Interviewer: The surface in question is a mostly helical face of a lysozyme inhibitor LprI family protein from Pontibacter, covered by a 68-residue minibinder.

The target sequence, possibly one domain of the protein, is: MYSRLLLLLCLLPIGFNACAQHKEKPDYDNVQTQVEMNRCAAQKHKEADEDLNRVYREVIIRLDTDAKALLIKAQKSWLVVRDNHCGLYEQFYEGGSIMPLMLYTCKTELTENRTKELETILKEVSSQLLAKYNEKALLTRRAFSLIDFVDLYMFILVHTWV

The starting binder is: MDAMSRLLAYALKNAVEDGDKKPALGLMAMLVRRLGLYDEDEIDEFVKRFSPENQERIREVWREVQAM

Modelled complex:
Amino acid sequence: MYSRLLLLLCLLPIGFNACAQHKEKPDYDNVQTQVEMNRCAAQKHKEADEDLNRVYREVIIRLDTDAKALLIKAQKSWLVVRDNHCGLYEQFYEGGSIMPLMLYTCKTELTENRTKELETILKEVSSQLLAKYNEKALLTRRAFSLIDFVDLYMFILVHTWV
Amino acid sequence: MDAMSRLLAYALKNAVEDGDKKPALGLMAMLVRRLGLYDEDEIDEFVKRFSPENQERIREVWREVQAM
């Protein structure tokens, strides 16, 4: 009895619809409170953070030790810059109900831009790894061809000696 | 248009209807960057989503942002 009631409550997607249901409607026909807009902006910032962290991890796993240490330091410094820069919007709109919307929009924009920067690095490092693999594969094929020539030459020498 | 831009556009509509100049300018500046609203053709297409009364209010906010 008790567990079935909890299951029914879990099937109601309360709280997710404020952001996901608000698409493609004419803006002047849509009635939203400032509280709802602020909550949606906070959720969009959270999603942007998750995307940044995903791309950051993809870059980190592809970097050697020295480059990894540089990116870790760069990312820590960037987080401080983002939070302090967007903190200006918190000060500018202090005391106003719109302040969270302005703050989270700033953070979302800077976070999305950083994700693009890291995606560019990801493309660069992935291209360099592919090129290194192809060069190694080519050198391996040349080495096998040389070995085949040596084996054939030794075979000829042995069979013509005797 | 992405979901964040739709939120900003809705907040912009509310700000211009309420006469809140400071939030309207800040919201417009953010929308200009996000949507690339740098010339008349782009703002003219953007404002079509609003009521006729709000379209001119929003164009004026945009002109002020562009003059900065």

How do they meet?

Designer: The binder's first helix lies against target Met37, Ala41, Leu101 and Thr105. Its second covers target Tyr89, Ile98 and Met102 and forms salt bridges with Glu109 and Glu112. Every structure and outcome here is computed, and none is measured. Each design is built on and compared with the incumbent, the best so far.

Interviewer: Is L7M+F50L predicted to engage the target more strongly?

Designer: No, less strongly. In the first helix, Met7 meets target Met37, Cys40 and Ala41 just as leucine does, while loop position 50 loses its faint contact with target Tyr28. These small differences don't establish which mutation is responsible.

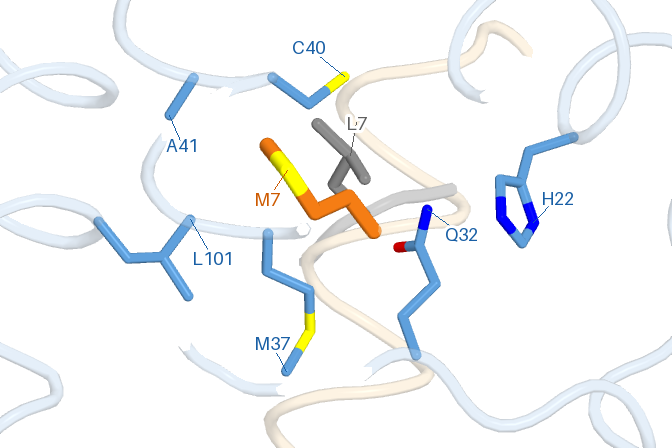
L7M is shown near target Met37, Cys40 and Ala41, with the old side chain gray, the new one orange and target residues blue. These views use one predicted model apiece and draw its polar contacts as dashes; the text counts only contacts that most of the models share.

Interviewer: Is L8S expected to hurt binding?

Designer: Yes, it hurts. Binder Leu8 rests against target Leu101 and Thr105, whereas serine only grazes Thr105. Other contacts shift both ways, but a small polar side chain probably leaves this hydrophobic spot underfilled.

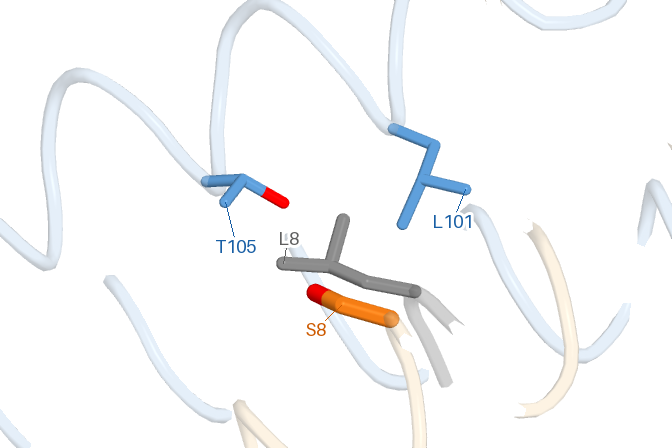
L8S is shown with target Leu101 and Thr105.

Interviewer: Is predicted binding preserved with M4K+L7Y?

Designer: No, it's greatly reduced, and the binder has no reliable placement. In the incumbent, Met4 lies among target Ala41, Lys44, Thr105 and Thr108, with Leu7 on the neighbouring patch. A charge near target Lys44 or a bulky ring at position 7 could be the trouble.

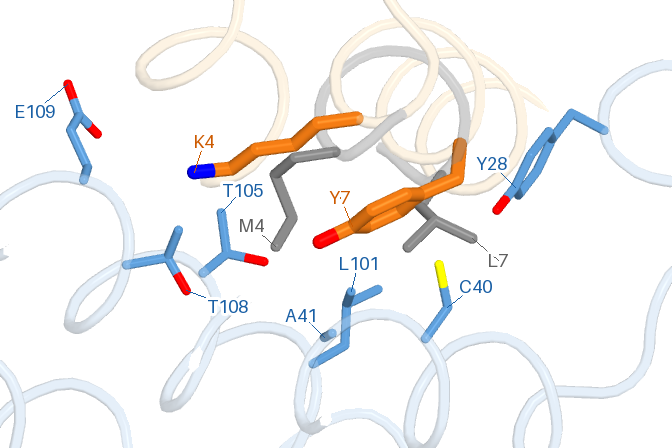
M4K+L7Y is shown with target Cys40, Ala41, Thr105 and Thr108.

Interviewer: How would you classify the predicted effect of A9R+F50L?

Designer: Affinity-reducing. Binder Ala9 and Phe50 brush target Asp27 and Tyr28, respectively. Neither replacement keeps a lasting contact, and the binder shifts. F50L appears in both this design and an earlier weaker one, which is suggestive, but it is never tested alone.

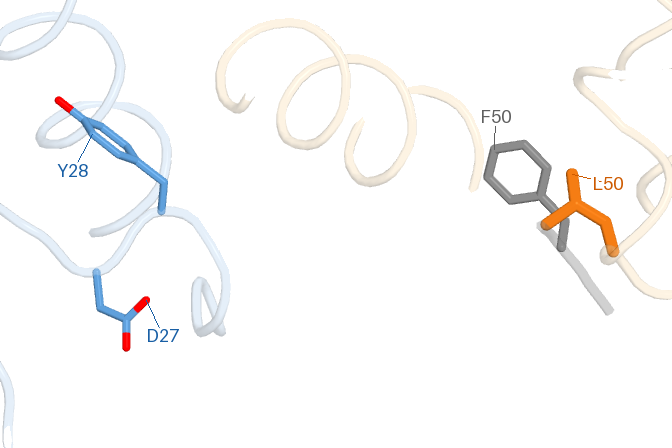
F50L is shown with target Asp27 and Tyr28.

Interviewer: Will L27Y strengthen binding in the model?

Designer: No, it weakens it sharply. Binder Leu27, in the second helix, nestles against target Ile98 and Met102. With tyrosine the complex becomes uncertain, so I infer that the larger, hydroxyl-bearing ring fits this aliphatic patch poorly.

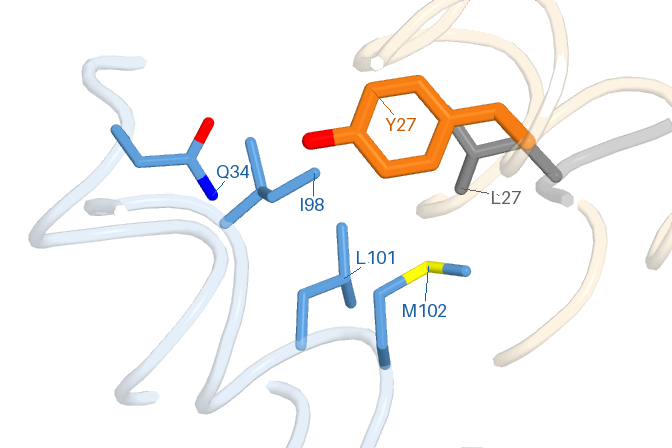
L27Y is shown with target Ile98, Leu101 and Met102.

Interviewer: Does R6Y+N14F hurt predicted binding?

Designer: Yes, it does. Binder position 6 trades target Lys23 for Pro26 and Tyr28, while Phe14, like the asparagine, only skims target Gln32 and Met37. Binder Arg34 also loses its salt bridge to target Glu112, which may contribute.

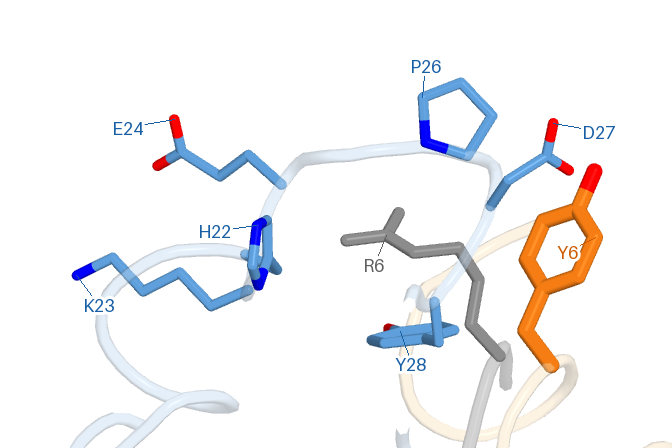
R6Y is shown with target Lys23, Pro26 and Tyr28.

Interviewer: Is binding expected to survive L8Y+R34L?

Designer: No, it's much reduced, with no dependable arrangement. Tyrosine may crowd target Leu101 and Thr105, where binder Leu8 sits, and leucine cannot replace Arg34's salt bridge to target Glu112. Either could matter.

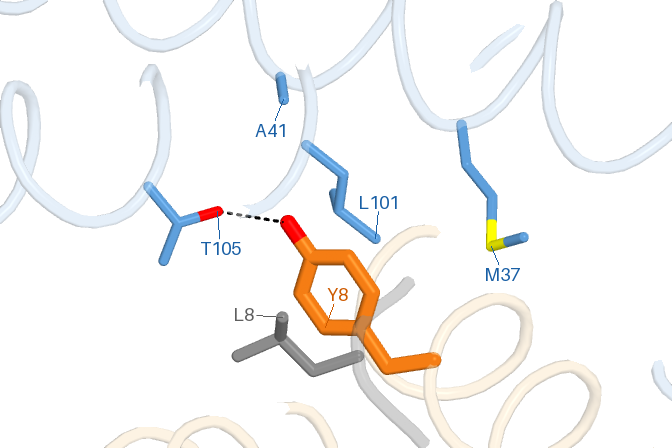
L8Y is shown with target Leu101 and Thr105.

Interviewer: Where does the prediction put N14D+P23M?

Designer: It's strongly affinity-reducing, and the docking is unresolved. Binder Asn14 lightly touches target Gln32 and Met37, as Pro23 does target Tyr93 and Ile98. Such slight contacts don't explain so large a drop.

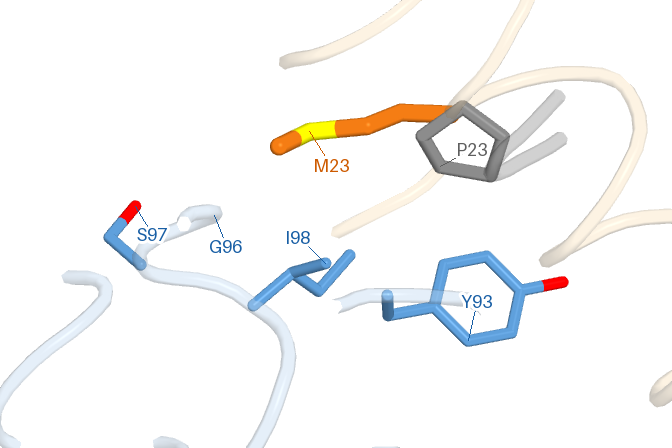
P23M is shown with target Tyr93 and Ile98.

Interviewer: Should Y10R+P23D engage the target more strongly?

Designer: Yes, more strongly in the prediction, and it becomes the incumbent. Binder Tyr10 lies along target Asp27, Asn30, Val31, Gln32 and Met37, hydrogen-bonding to the Gln32 backbone. Arg10 touches this area only lightly, but binder Asn14 now bonds to that backbone, and Asp23 sits more firmly against target Ile98. Arginine may suit the acidic Asp27 nearby, though the credit belongs to the pair.

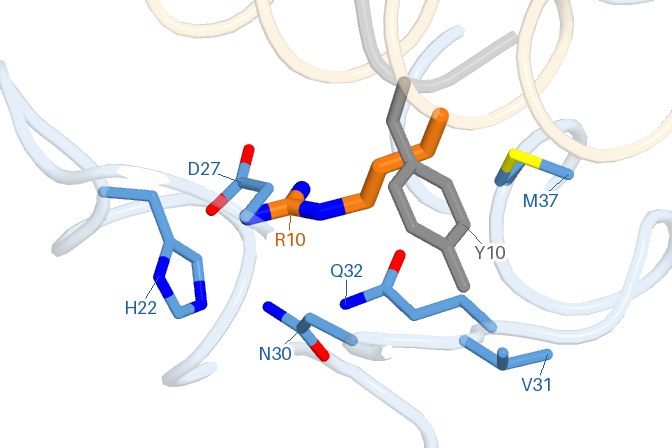
Y10R is shown with target Asp27, Asn30, Gln32 and Met37.

Interviewer: Does the model suggest A11I+G26V hurts binding?

Designer: Yes, badly, and it finds no convincing complex. Binder Ala11 lies against target Met37, and Gly26 passes close to target Tyr93 and Met102. Branched side chains may be too large for these spots, and both are also less helix-friendly than alanine.

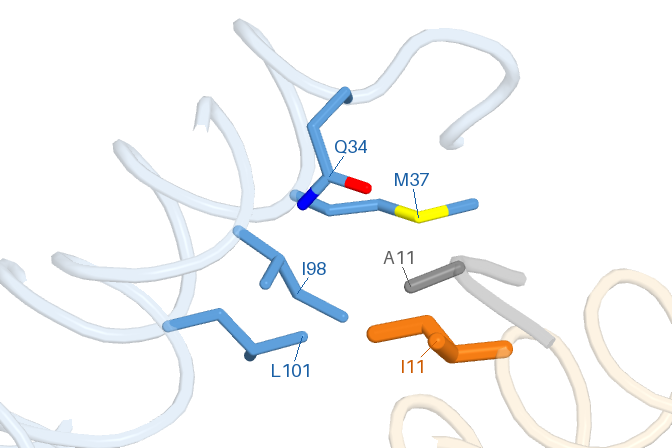
A11I is shown with target Met37, Ile98 and Leu101.

Interviewer: Does M4K+L7K preserve predicted binding?

Designer: No, it falls steeply, and the binder's position is unclear. Binder Met4 and Leu7 cover the largely uncharged surface around target Ala41, where burying lysines would probably be costly. Both designs containing M4K fare poorly, but both also alter position 7.

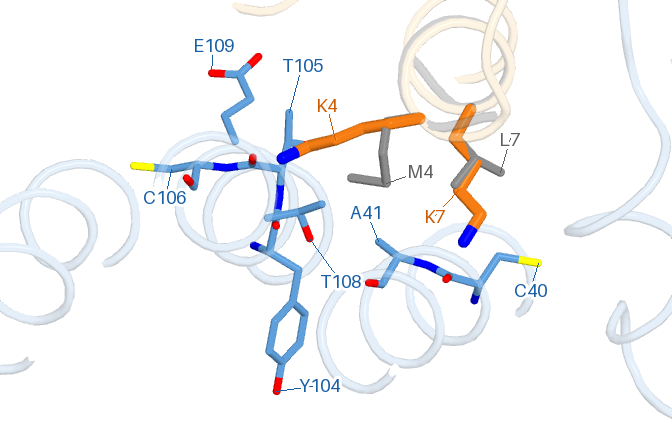
M4K+L7K is laid onto the earlier design's pose, with target Cys40, Ala41, Thr105 and Thr108.

Interviewer: What class does S51N fall into computationally?

Designer: Neutral, so the incumbent stays. Binder Ser51, in a loop, just reaches target Tyr28, and asparagine has no persistent partner. Binder Arg10 gains contact with target Asp29 and a hydrogen bond to the Tyr28 backbone, without a clear net benefit.

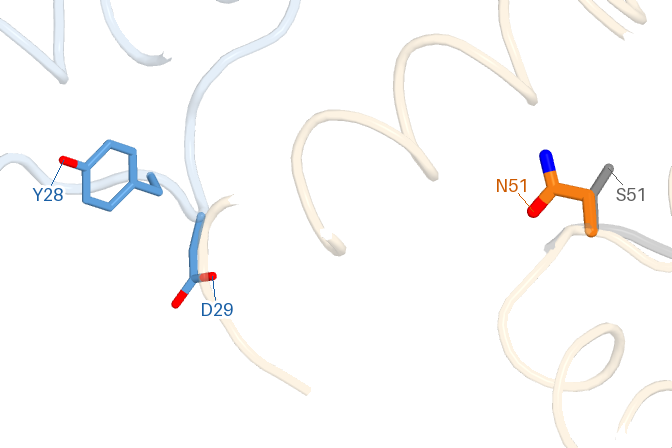
S51N is shown with target Tyr28 and Asp29.

Interviewer: Is L7M+D18E modelled as binding more strongly?

Designer: Yes, more strongly, and both mutations carry forward. Binder Met7 keeps leucine's contacts with target Met37, Cys40 and Ala41 and also reaches Leu101. Position 18 stays off the interface, though glutamate generally favors helices more than aspartate does. Elsewhere, binder Arg10 settles against target Asn30, while Asn14 loses its hydrogen bond. L7M also appears in a weaker design, so its effect may depend on context, or D18E may supply the gain.

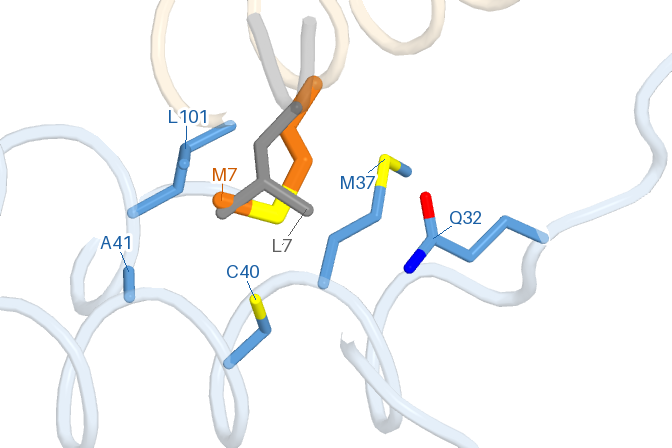
L7M is shown with target Met37, Cys40, Ala41 and Leu101.

Interviewer: Is D23A+L27F predicted to harm binding?

Designer: Yes, severely, leaving no trustworthy placement. Binder Asp23 and Leu27 both touch target Ile98, and Leu27 also meets Met102. The result echoes L27Y and fits a lack of room for rings, although D23A may contribute.

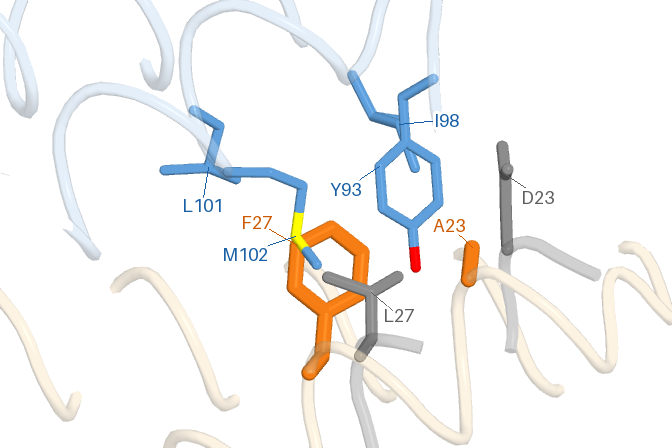
D23A+L27F is shown with target Tyr93, Ile98 and Met102.

Interviewer: Is modelled binding preserved with M30Y?

Designer: Yes, essentially preserved, and the incumbent stands. In the second helix, Tyr30 keeps methionine's contacts with target Tyr89, Met102 and Thr105 and adds a hydrogen bond to Glu109. A ring seems to fit, but the bond may merely repay the cost of taking polar groups out of water.

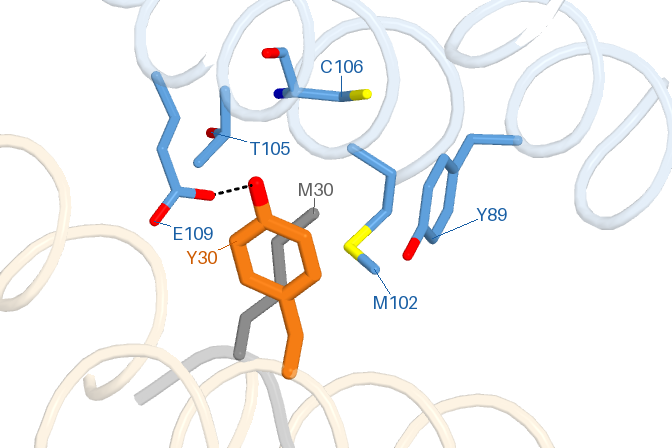
M30Y is shown with target Tyr89, Met102, Thr105 and Glu109.

Interviewer: How is M7H+N14F classed in the predictions?

Designer: Heavily affinity-reducing, without a well-defined complex. A rigid, polar histidine may be a poor substitute for binder Met7 among target Met37, Cys40, Ala41 and Leu101. But N14F, at a position that skirts target Met37, is also present in an earlier weaker design, so the cause stays open.

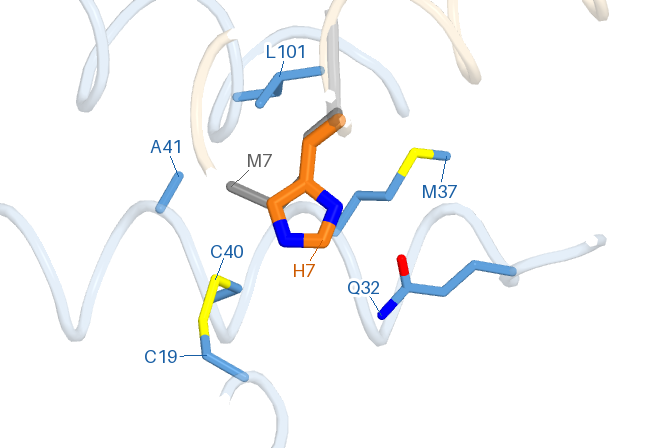
M7H is shown with target Met37, Cys40, Ala41 and Leu101.

Interviewer: Is M30F expected to engage the target more strongly?

Designer: Yes, more strongly, and it becomes the incumbent. Binder Phe30 retains methionine's contacts with target Tyr89, Met102 and Thr105 and extends to Cys106 and Glu109, with some reshuffling of nearby contacts. Since tyrosine is neutral here, the site appears to reward a ring's broad nonpolar surface when no hydroxyl needs accommodating.

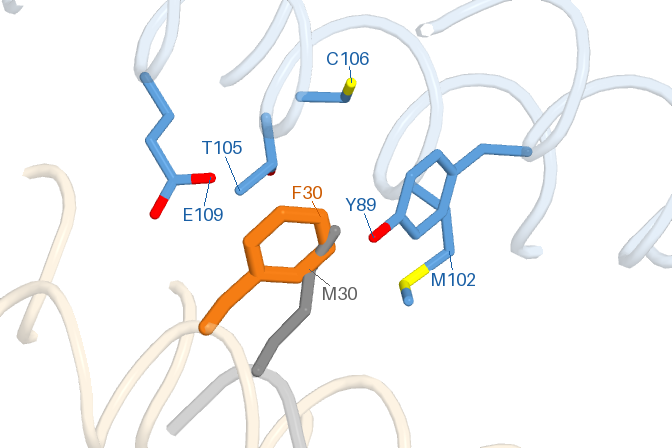
M30F is shown with target Tyr89, Met102, Thr105, Cys106 and Glu109.

Interviewer: Which design is best overall?

Designer: The one carrying L7M+Y10R+D18E+P23D+M30F. It is predicted to bind far better than the start, with a confidently modelled interface.

Its sequence is: MDAMSRMLARALKNAVEEGDKKDALGLMAFLVRRLGLYDEDEIDEFVKRFSPENQERIREVWREVQAM

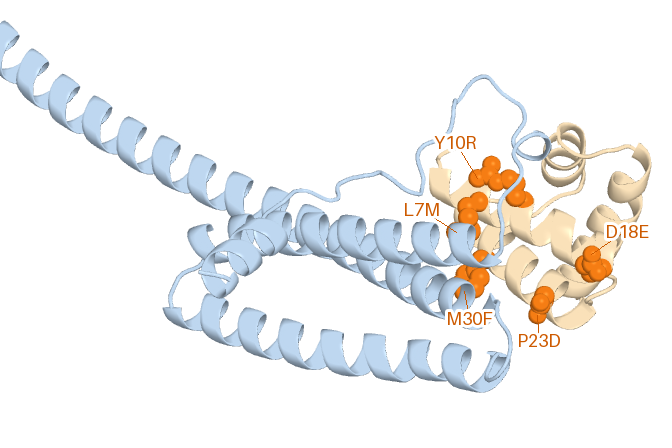
The final complex shows the target in pale blue, the binder in pale orange and the side chains that differ from the start as orange spheres.

Interviewer: What does this target want from a binder?

Designer: The predictions favor a nonpolar centre with carefully sized side chains. The clearest evidence, from single mutations, supports binder Leu8 against target Thr105, Leu27 against target Ile98 and Met102, and Phe30 between target Tyr89 and Glu109. Paired mutations suggest keeping binder Met4 by target Thr105 and Thr108, methionine or leucine at 7 over target Met37 and Ala41, and small residues at 11 and 26.

Around that centre, the favored design is polar. Binder Arg10 hydrogen-bonds to target Gln32 and the Asp27 backbone, and binder Lys22 to the target's Phe92 backbone. Binder Asp23 borders target Ile98, while binder Arg33 and Arg34 pair with target Glu109 and Glu112.

The predictions argue against serine at binder position 8 and rings at 27. Less certainly, they disfavor lysine at 4 or 7, rings at 7, 8 or 14, branching at 11 or 26, and giving up binder Phe50 or the Arg34 salt bridge.